The target is an AsnC/Lrp ligand binding domain-containing transcription regulator from Actinomycetota.

Target sequence: MVHAYILIQTEVGKAAAVAAEISGIPGVSTAEDVTGPYDVIVRADADTVDQLGQLVVAKIQNVEGITRTLTCPVVHL

Starting nanobody, numbered sequentially along its chain: QVQLVESGGGLVQPGRSLRLSCAASGYTYDIYYMAWYRQAPGKQRELVASILSDGSTYYADSVKGRFTISRDNGKNTVYLQMNSLKPEDTAVYYCNVDFGQYWGQGTQVTVSS

A model of the two together, with the target as the first chain:
């Protein structure tokens, strides 16, 4: 089991819509629009690191309005 | 500024080999995840192989036994050795670092007789 936080920058005004769409993706536990240098913070879980990569690349990054993602896998719990 | 520079693509006959390279520059920290994705015309981009900083690897079923991913941590470079190439391997191959945060511009691989 791999856990990660995914920091997302969106187009202006898109954070709430992006967060809502990402919240519906299997493997995502939370997606919250936030203030600061990123617009949405996502908590996600996957069985393997390659499945985490596919979640980000094939699912999250396809959501309209996303301009950047930064994935931070959780290590050493 | 992070940059990914890919090389090694080309046109080859079935059964031949190619070796792709991707050098990552501009990093100020250790790169954890390096991967190769590919996208054929009309298809979604798919994961081909990935390698972690500890050397752990993953391969898609369609390439197991034929492709080998490796990395040189001292150079922040990832390689994909592609043996026994088939026409179905024809695609643009993209280097990826940090789970889609950075992408190369892609290198074309065409396997055709």

All structures and outcomes here are computed predictions, and none has been tested experimentally.

What does p.Tyr58Leu, in the nanobody's CDR2, do to the starting design?

Prediction: Computed binding goes down. Leucine trades an aromatic ring and hydroxyl for a smaller aliphatic group, but neither version docks reliably, so the comparison is uncertain and contacts cannot explain it. The starting design remains the parent sequence.

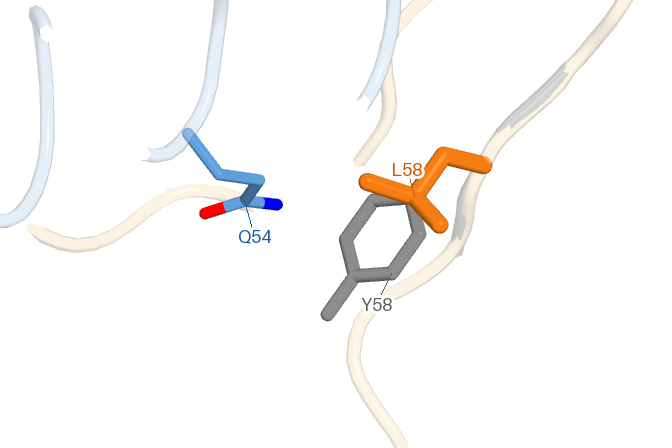
The p.Tyr58Leu site near target Gln54, with the old binder overlaid on the new pose, the old side chain gray, the new one orange and target residues blue. Dashes in these pictures mark polar contacts in a single prediction; a bond that most other predictions lack is treated as absent in the text.

How does p.Gln101Asp, in CDR3, fare?

Prediction: The modelled interaction gets stronger. Where the parent sequence had no reliable pose, Asp101 now lies along a target strand, touching Leu70 and Thr71 and hydrogen bonding to Thr69 and Thr71, including the latter's backbone. A short carboxylate is a good acceptor for hydroxyls and backbone amides, which may help anchor the loop. This becomes the parent sequence.

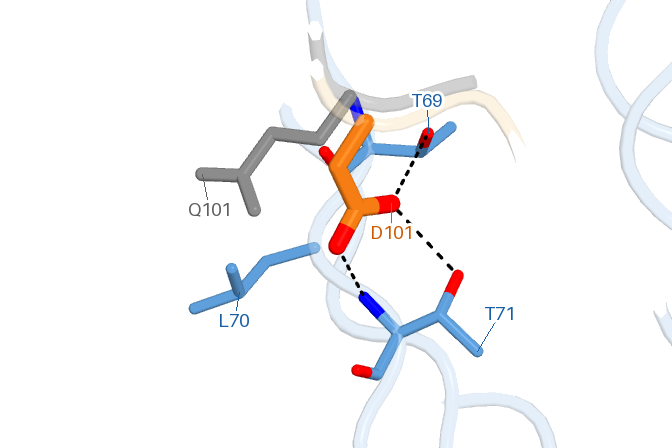
The p.Gln101Asp mutation beside target Thr69, Leu70 and Thr71.

What happens next door with p.Tyr102Gln?

Prediction: It is predicted to improve binding. Tyr102 lay against target Arg68 and hydrogen bonded to it, whereas glutamine only grazes it. Binder Asp101 now forms a salt bridge with Arg68 and moves its backbone contact from target Thr71 to Thr69, while binder Phe99 gains a backbone hydrogen bond to target Gln61. Removing the ring may free the arginine for a charged partner, outweighing lost contacts with target Leu70 and Pro73. Gln102 is carried forward.

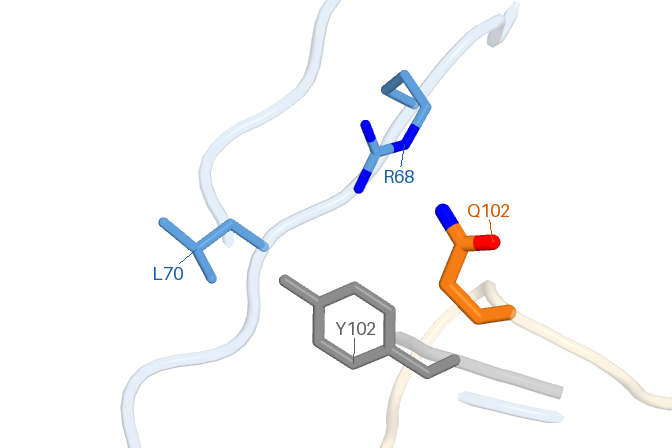
The p.Tyr102Gln mutation with target Arg68 and Leu70.

What comes of the CDR2 pair p.Ser50Leu/p.Leu52Val?

Prediction: Computed binding rises sharply. Binder Ser50 only brushed target Asp50; its leucine replacement rests against Val49 on a target helix. Binder Leu52 used to touch that valine, but Val52 has no steady contact. The pose shifts, bringing binder Tyr32 and Tyr33 onto target Pro73, and Tyr32 onto Val75, while framework Tyr37 and Leu47 give up some helix contacts. Better hydrophobic packing is a plausible cause, though neither mutation can be credited alone. Both join the parent sequence.

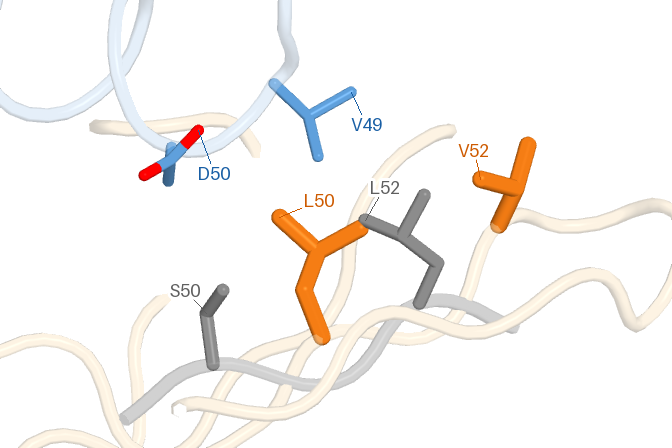
The p.Ser50Leu/p.Leu52Val pair near target Val49 and Asp50.

How does a positive charge in CDR2, p.Tyr58Arg, play out?

Prediction: The modelled interaction gets much weaker. Tyr58 covers target Val49 and Asp50. Arginine forms a salt bridge with Asp50 and touches Thr48, but leaves Val49. Binder Tyr33 also loses target Pro73, and binder Phe99 loses target Val57. Despite new contacts elsewhere, the charge pair seems a poor exchange for the ring, and the parent sequence stays.

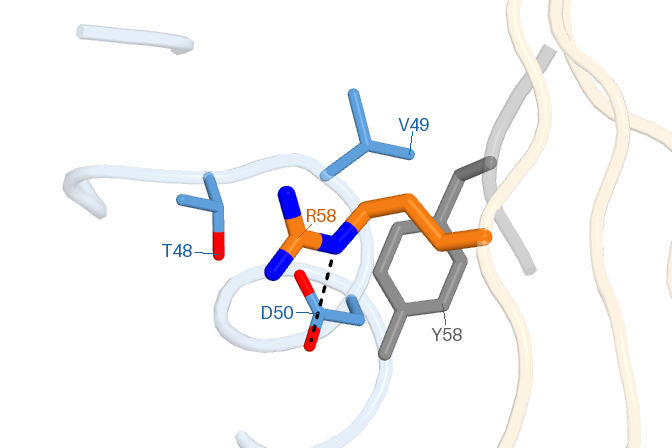
The p.Tyr58Arg mutation with target Thr48, Val49 and Asp50.

And lysine in the same place, p.Tyr58Lys?

Prediction: Computed binding falls steeply. Lysine also pairs with target Asp50 and leaves Val49, and the same Tyr33 and Phe99 contacts disappear from the binder. Exposed salt bridges compete with water, which may be why neither flexible cation makes up for a broad aromatic face. Tyr58 is kept.

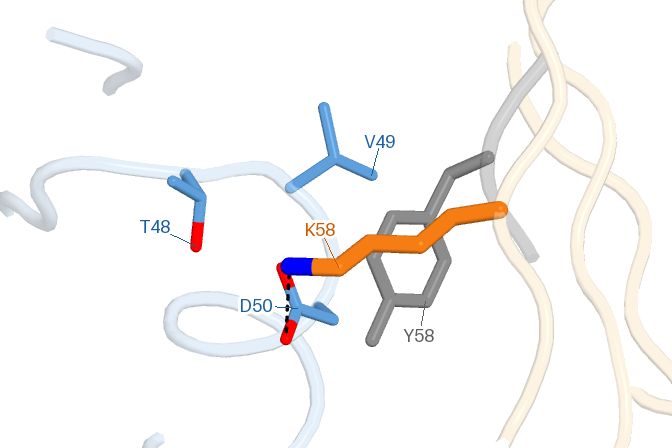
The p.Tyr58Lys mutation with target Thr48, Val49 and Asp50.

What does one added methyl group in CDR3, p.Gly100Ala, do?

Prediction: It is predicted to impair binding severely. Gly100 makes only glancing contact with target Gln61 and Thr71, yet with alanine the model finds no dependable pose. Glycine permits backbone angles that other residues resist, and the loop may need them between Phe99 and Asp101. The mutation is dropped.

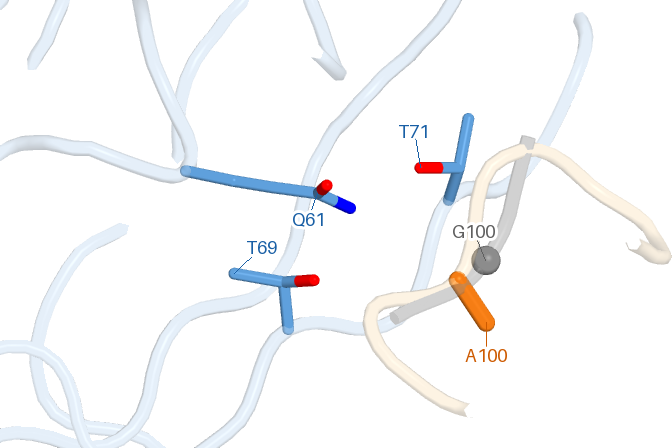
The p.Gly100Ala mutation near target Gln61, Thr69 and Thr71.

How about a small polar side chain there, p.Gly100Ser?

Prediction: The modelled interaction weakens greatly. Serine skims target Gln61, loses glycine's faint contact with Thr71 and adds no hydrogen bond. That small difference hardly explains the loss, though a constraint on loop shape would fit. Gly100 stays.

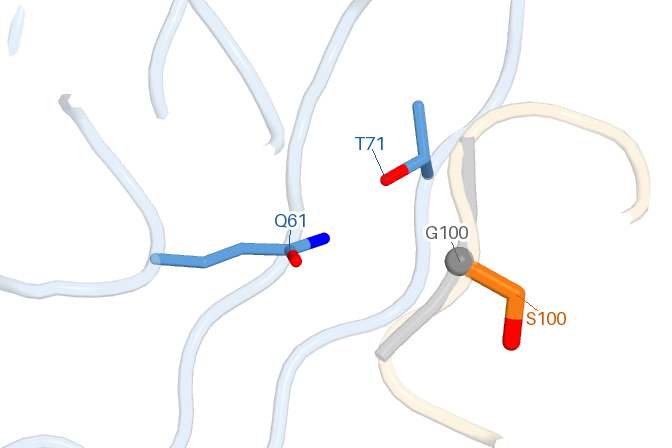
The p.Gly100Ser mutation near target Gln61 and Thr71.

What if p.Asp101Gln/p.Gln102Tyr restores the starting CDR3?

Prediction: Computed binding drops a long way. Gln101 keeps the hydrogen bond to the backbone of target Thr69 and touches Arg68, but being neutral it cannot form the salt bridge. Tyr102 finds no steady partner, and binder Tyr33 and Asp98 come off target Pro73. The missing charge may matter, but this trial cannot separate the two mutations. Neither is kept.

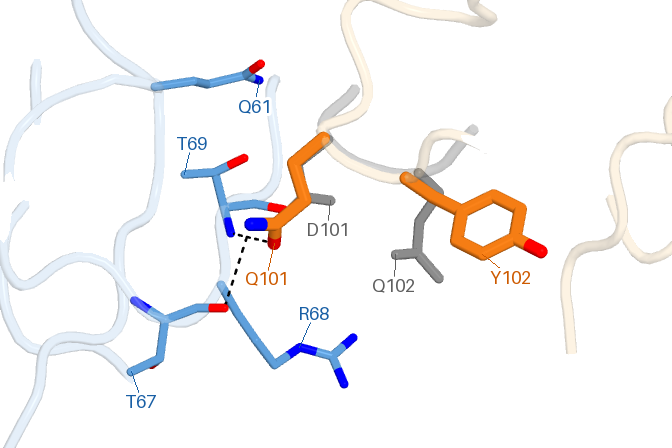
The p.Asp101Gln/p.Gln102Tyr pair with target Gln61, Thr67, Arg68 and Thr69.

What is the effect of a branched hydrophobic residue, p.Asp101Val?

Prediction: A large loss of binding is expected, and the pose becomes uncertain. Aspartate paired with target Arg68 and hydrogen bonded to the Thr69 backbone. Valine's side chain can do neither, so the loop probably loses an anchor. The parent sequence is unchanged.

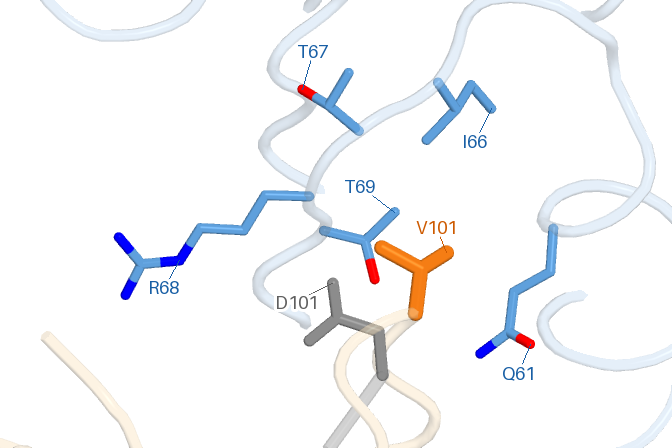
The p.Asp101Val mutation with target Gln61 and Ile66 through Thr69.

And an aromatic residue, p.Asp101Tyr?

Prediction: The modelled interaction gets weaker, though less so than with valine. Tyrosine spreads across target Gln61, Ile66, Thr67, Arg68 and Thr69, but the salt bridge and backbone hydrogen bond are gone. The wider contact seems to compensate only partly, so Asp101 remains.

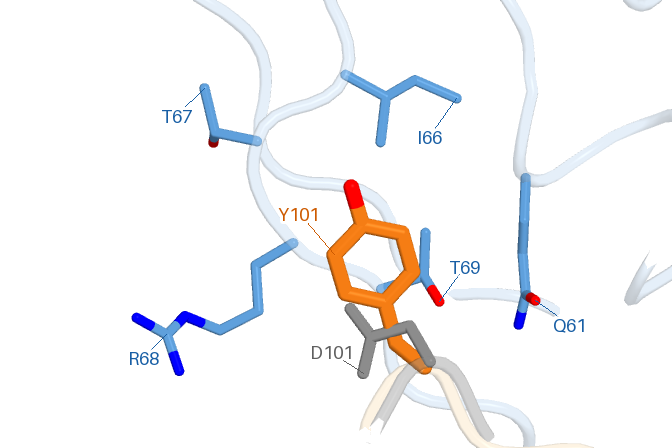
The p.Asp101Tyr mutation with target Gln61 and Ile66 through Thr69.

What follows from removing a hydroxyl in CDR1 with p.Tyr32Phe?

Prediction: Computed binding goes down markedly. Tyr32 leans on target Pro73 and Val75, whereas phenylalanine holds only Val75. The hydroxyl had no evident hydrogen bond to the target, and new contacts appear elsewhere, so the size of the loss is largely unexplained. Tyr32 is retained.

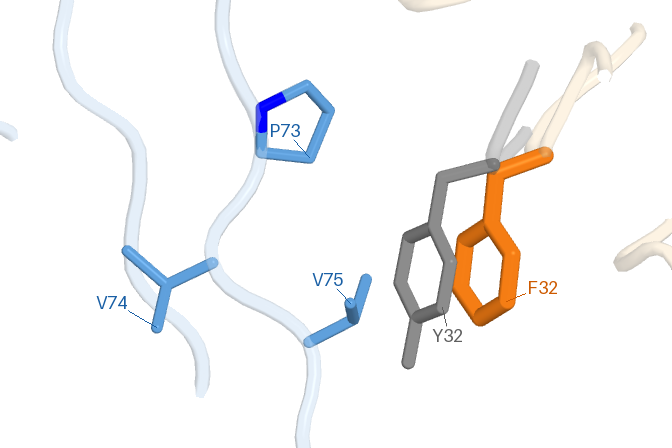
The p.Tyr32Phe mutation beside target Pro73, Val74 and Val75.

How does swapping one hydrophobic CDR3 residue for another, p.Phe99Leu, turn out?

Prediction: The mutation is predicted to impair binding greatly. Phe99 nestles among the target's helical Val49, Leu52, Gly53, Val56 and Val57, while its backbone hydrogen bonds to Gln61 and Thr71. Leucine keeps those bonds and leans on Thr71, but misses Val49 and Val57. It is probably too small to span this patch, even with binder Tyr37 now touching Val57. Phe99 stays.

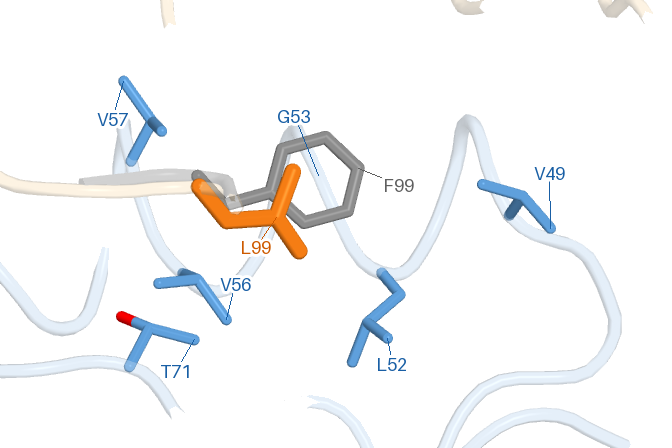
The p.Phe99Leu mutation among target Val49, Leu52, Gly53, Val56, Val57 and Thr71.

What does a long, charged side chain do in p.Gly100Lys?

Prediction: The modelled interaction becomes far weaker. Glycine's light contacts with target Gln61 and Thr71 give way to an unreliable pose, leaving no contacts to interpret. Since alanine did likewise, losing glycine may matter more than adding charge. Lysine is discarded.

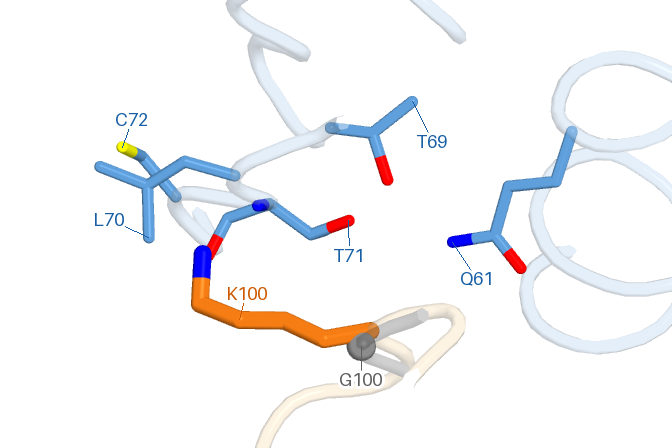
The p.Gly100Lys variant overlaid on the parent sequence's pose, with target Gln61 and Thr69 through Cys72.

Where does p.Gln102Phe leave the design?

Prediction: Computed binding is much lower. Glutamine grazed target Arg68, and phenylalanine has no lasting target contact. So small a contact change explains little, but both rings tried here fare worse than glutamine, suggesting that this position suits a flexible polar residue. Gln102 is kept.

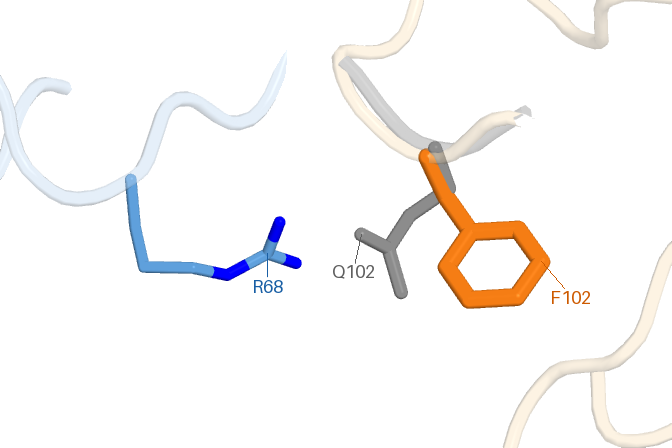
The p.Gln102Phe mutation near target Arg68.

How does the loop respond to p.Gly100Tyr?

Prediction: Binding is expected to suffer badly. For all its size, tyrosine only brushes target Gln61 and Leu70, where glycine brushed Gln61 and Thr71. Binder Phe99 gains contact with Thr71, but the ring at 100 apparently offers little in return for glycine's flexibility. The parent sequence stands.

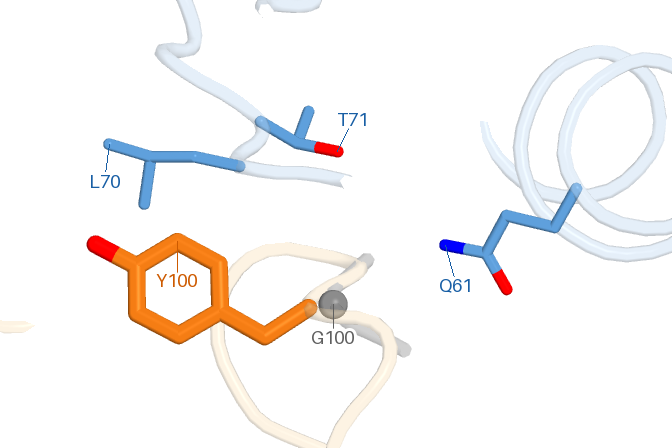
The p.Gly100Tyr mutation near target Gln61, Leu70 and Thr71.

What about changing CDR2 and CDR3 together with p.Tyr58Asp/p.Asp101Gln?

Prediction: The modelled interaction weakens drastically, and no trustworthy pose remains. The pair removes the ring that covered target Val49 and Asp50, along with the charge that paired with target Arg68. Binder Asp58 might also repel Asp50, but the individual effects cannot be separated. Both mutations are dropped.

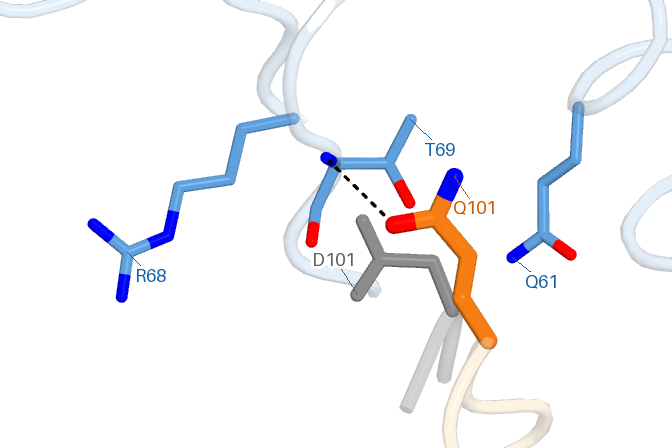
The p.Asp101Gln part of the pair, with target Gln61, Arg68 and Thr69.

What does an amide side chain bring in p.Gly100Gln?

Prediction: Computed binding goes down, though less than with the other replacements for Gly100. Glutamine settles against target Thr71, which glycine only skimmed, and hydrogen bonds to its backbone. However, binder Asp101 loses its bonds to target Arg68 and Thr69, and binder Tyr32 leaves target Pro73. The new bond and added framework contacts seem to repay only part of that cost. Gly100 is retained.

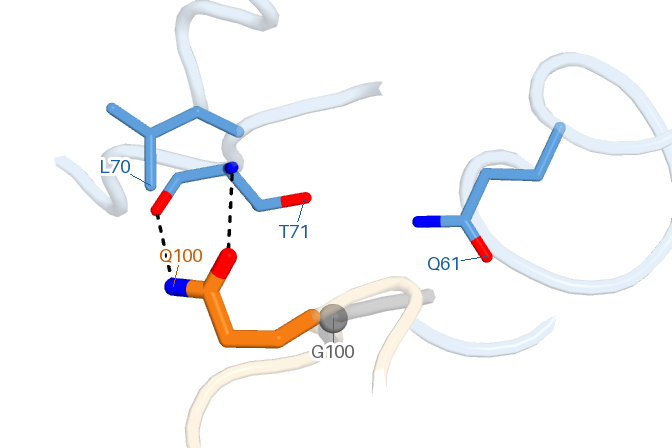
The p.Gly100Gln mutation with target Gln61, Leu70 and Thr71.

What happens with a larger hydrophobic residue in CDR2, p.Leu50Phe?

Prediction: It is predicted to impair binding substantially. Leucine touched target Val49, and phenylalanine reaches both Val49 and Asp50. Meanwhile binder Tyr58 loses target Val49, binder Leu47 loses target Asp50, and binder Tyr33 loses target Pro73. The ring may crowd out its neighbours, a cost that extra CDR3 contacts do not appear to offset. Leu50 stays.

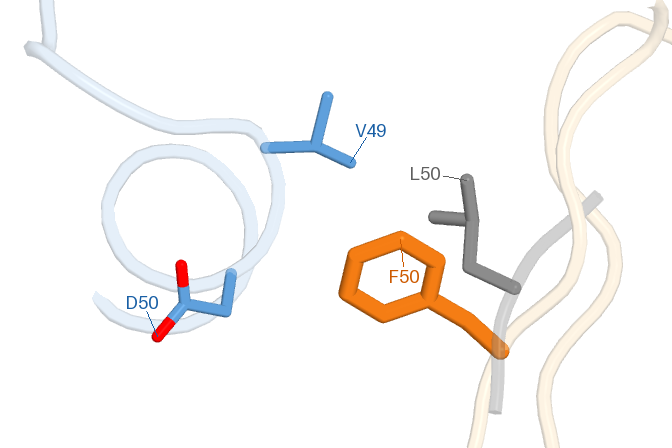
The p.Leu50Phe mutation beside target Val49 and Asp50.

The best design overall carries p.Ser50Leu/p.Leu52Val/p.Gln101Asp/p.Tyr102Gln. Its computed binding is far stronger than that of the starting design, and its interface is modelled with confidence.

Final sequence: QVQLVESGGGLVQPGRSLRLSCAASGYTYDIYYMAWYRQAPGKQRELVALIVSDGSTYYADSVKGRFTISRDNGKNTVYLQMNSLKPEDTAVYYCNVDFGDQWGQGTQVTVSS

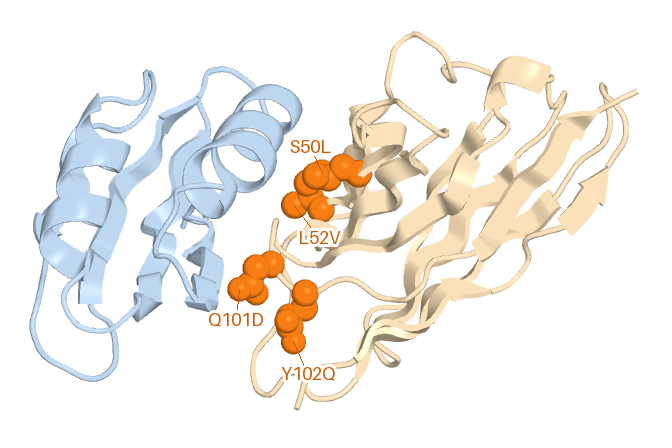
The whole final complex, with the target pale blue, the binder pale orange and side chains that differ from the start shown as orange spheres.

What does this target want from a binder? The predictions favor hydrophobic cover for its helix from Val49 to Val57. On the binder, that means phenylalanine at 99 to span the patch, tyrosine at 58 and leucine at 50 against target Val49, the last introduced together with Val52. At target Pro73 and Val75 they favor the binder's Tyr32, hydroxyl included. Binder Tyr33, Leu47, Asp98 and Trp103 also contribute contacts, but were never varied.

Along the target strand, the predictions favor polar partners: binder Asp101 for Arg68 and the Thr69 backbone, and the backbone of binder Phe99 for Thr71 and nearby helical Gln61. Binder Gly100 and Gln102 hardly touch the target, yet both are preferred over every alternative tried, perhaps because they let the loop make those bonds.

The predictions argue against replacing the binder's Gly100, removing the charge at 101, putting a ring at 50 or 102, shrinking Phe99, or trading Tyr58 for a salt bridge to target Asp50. In these models, a new contact tends to be a poor bargain when it displaces those its neighbours already make.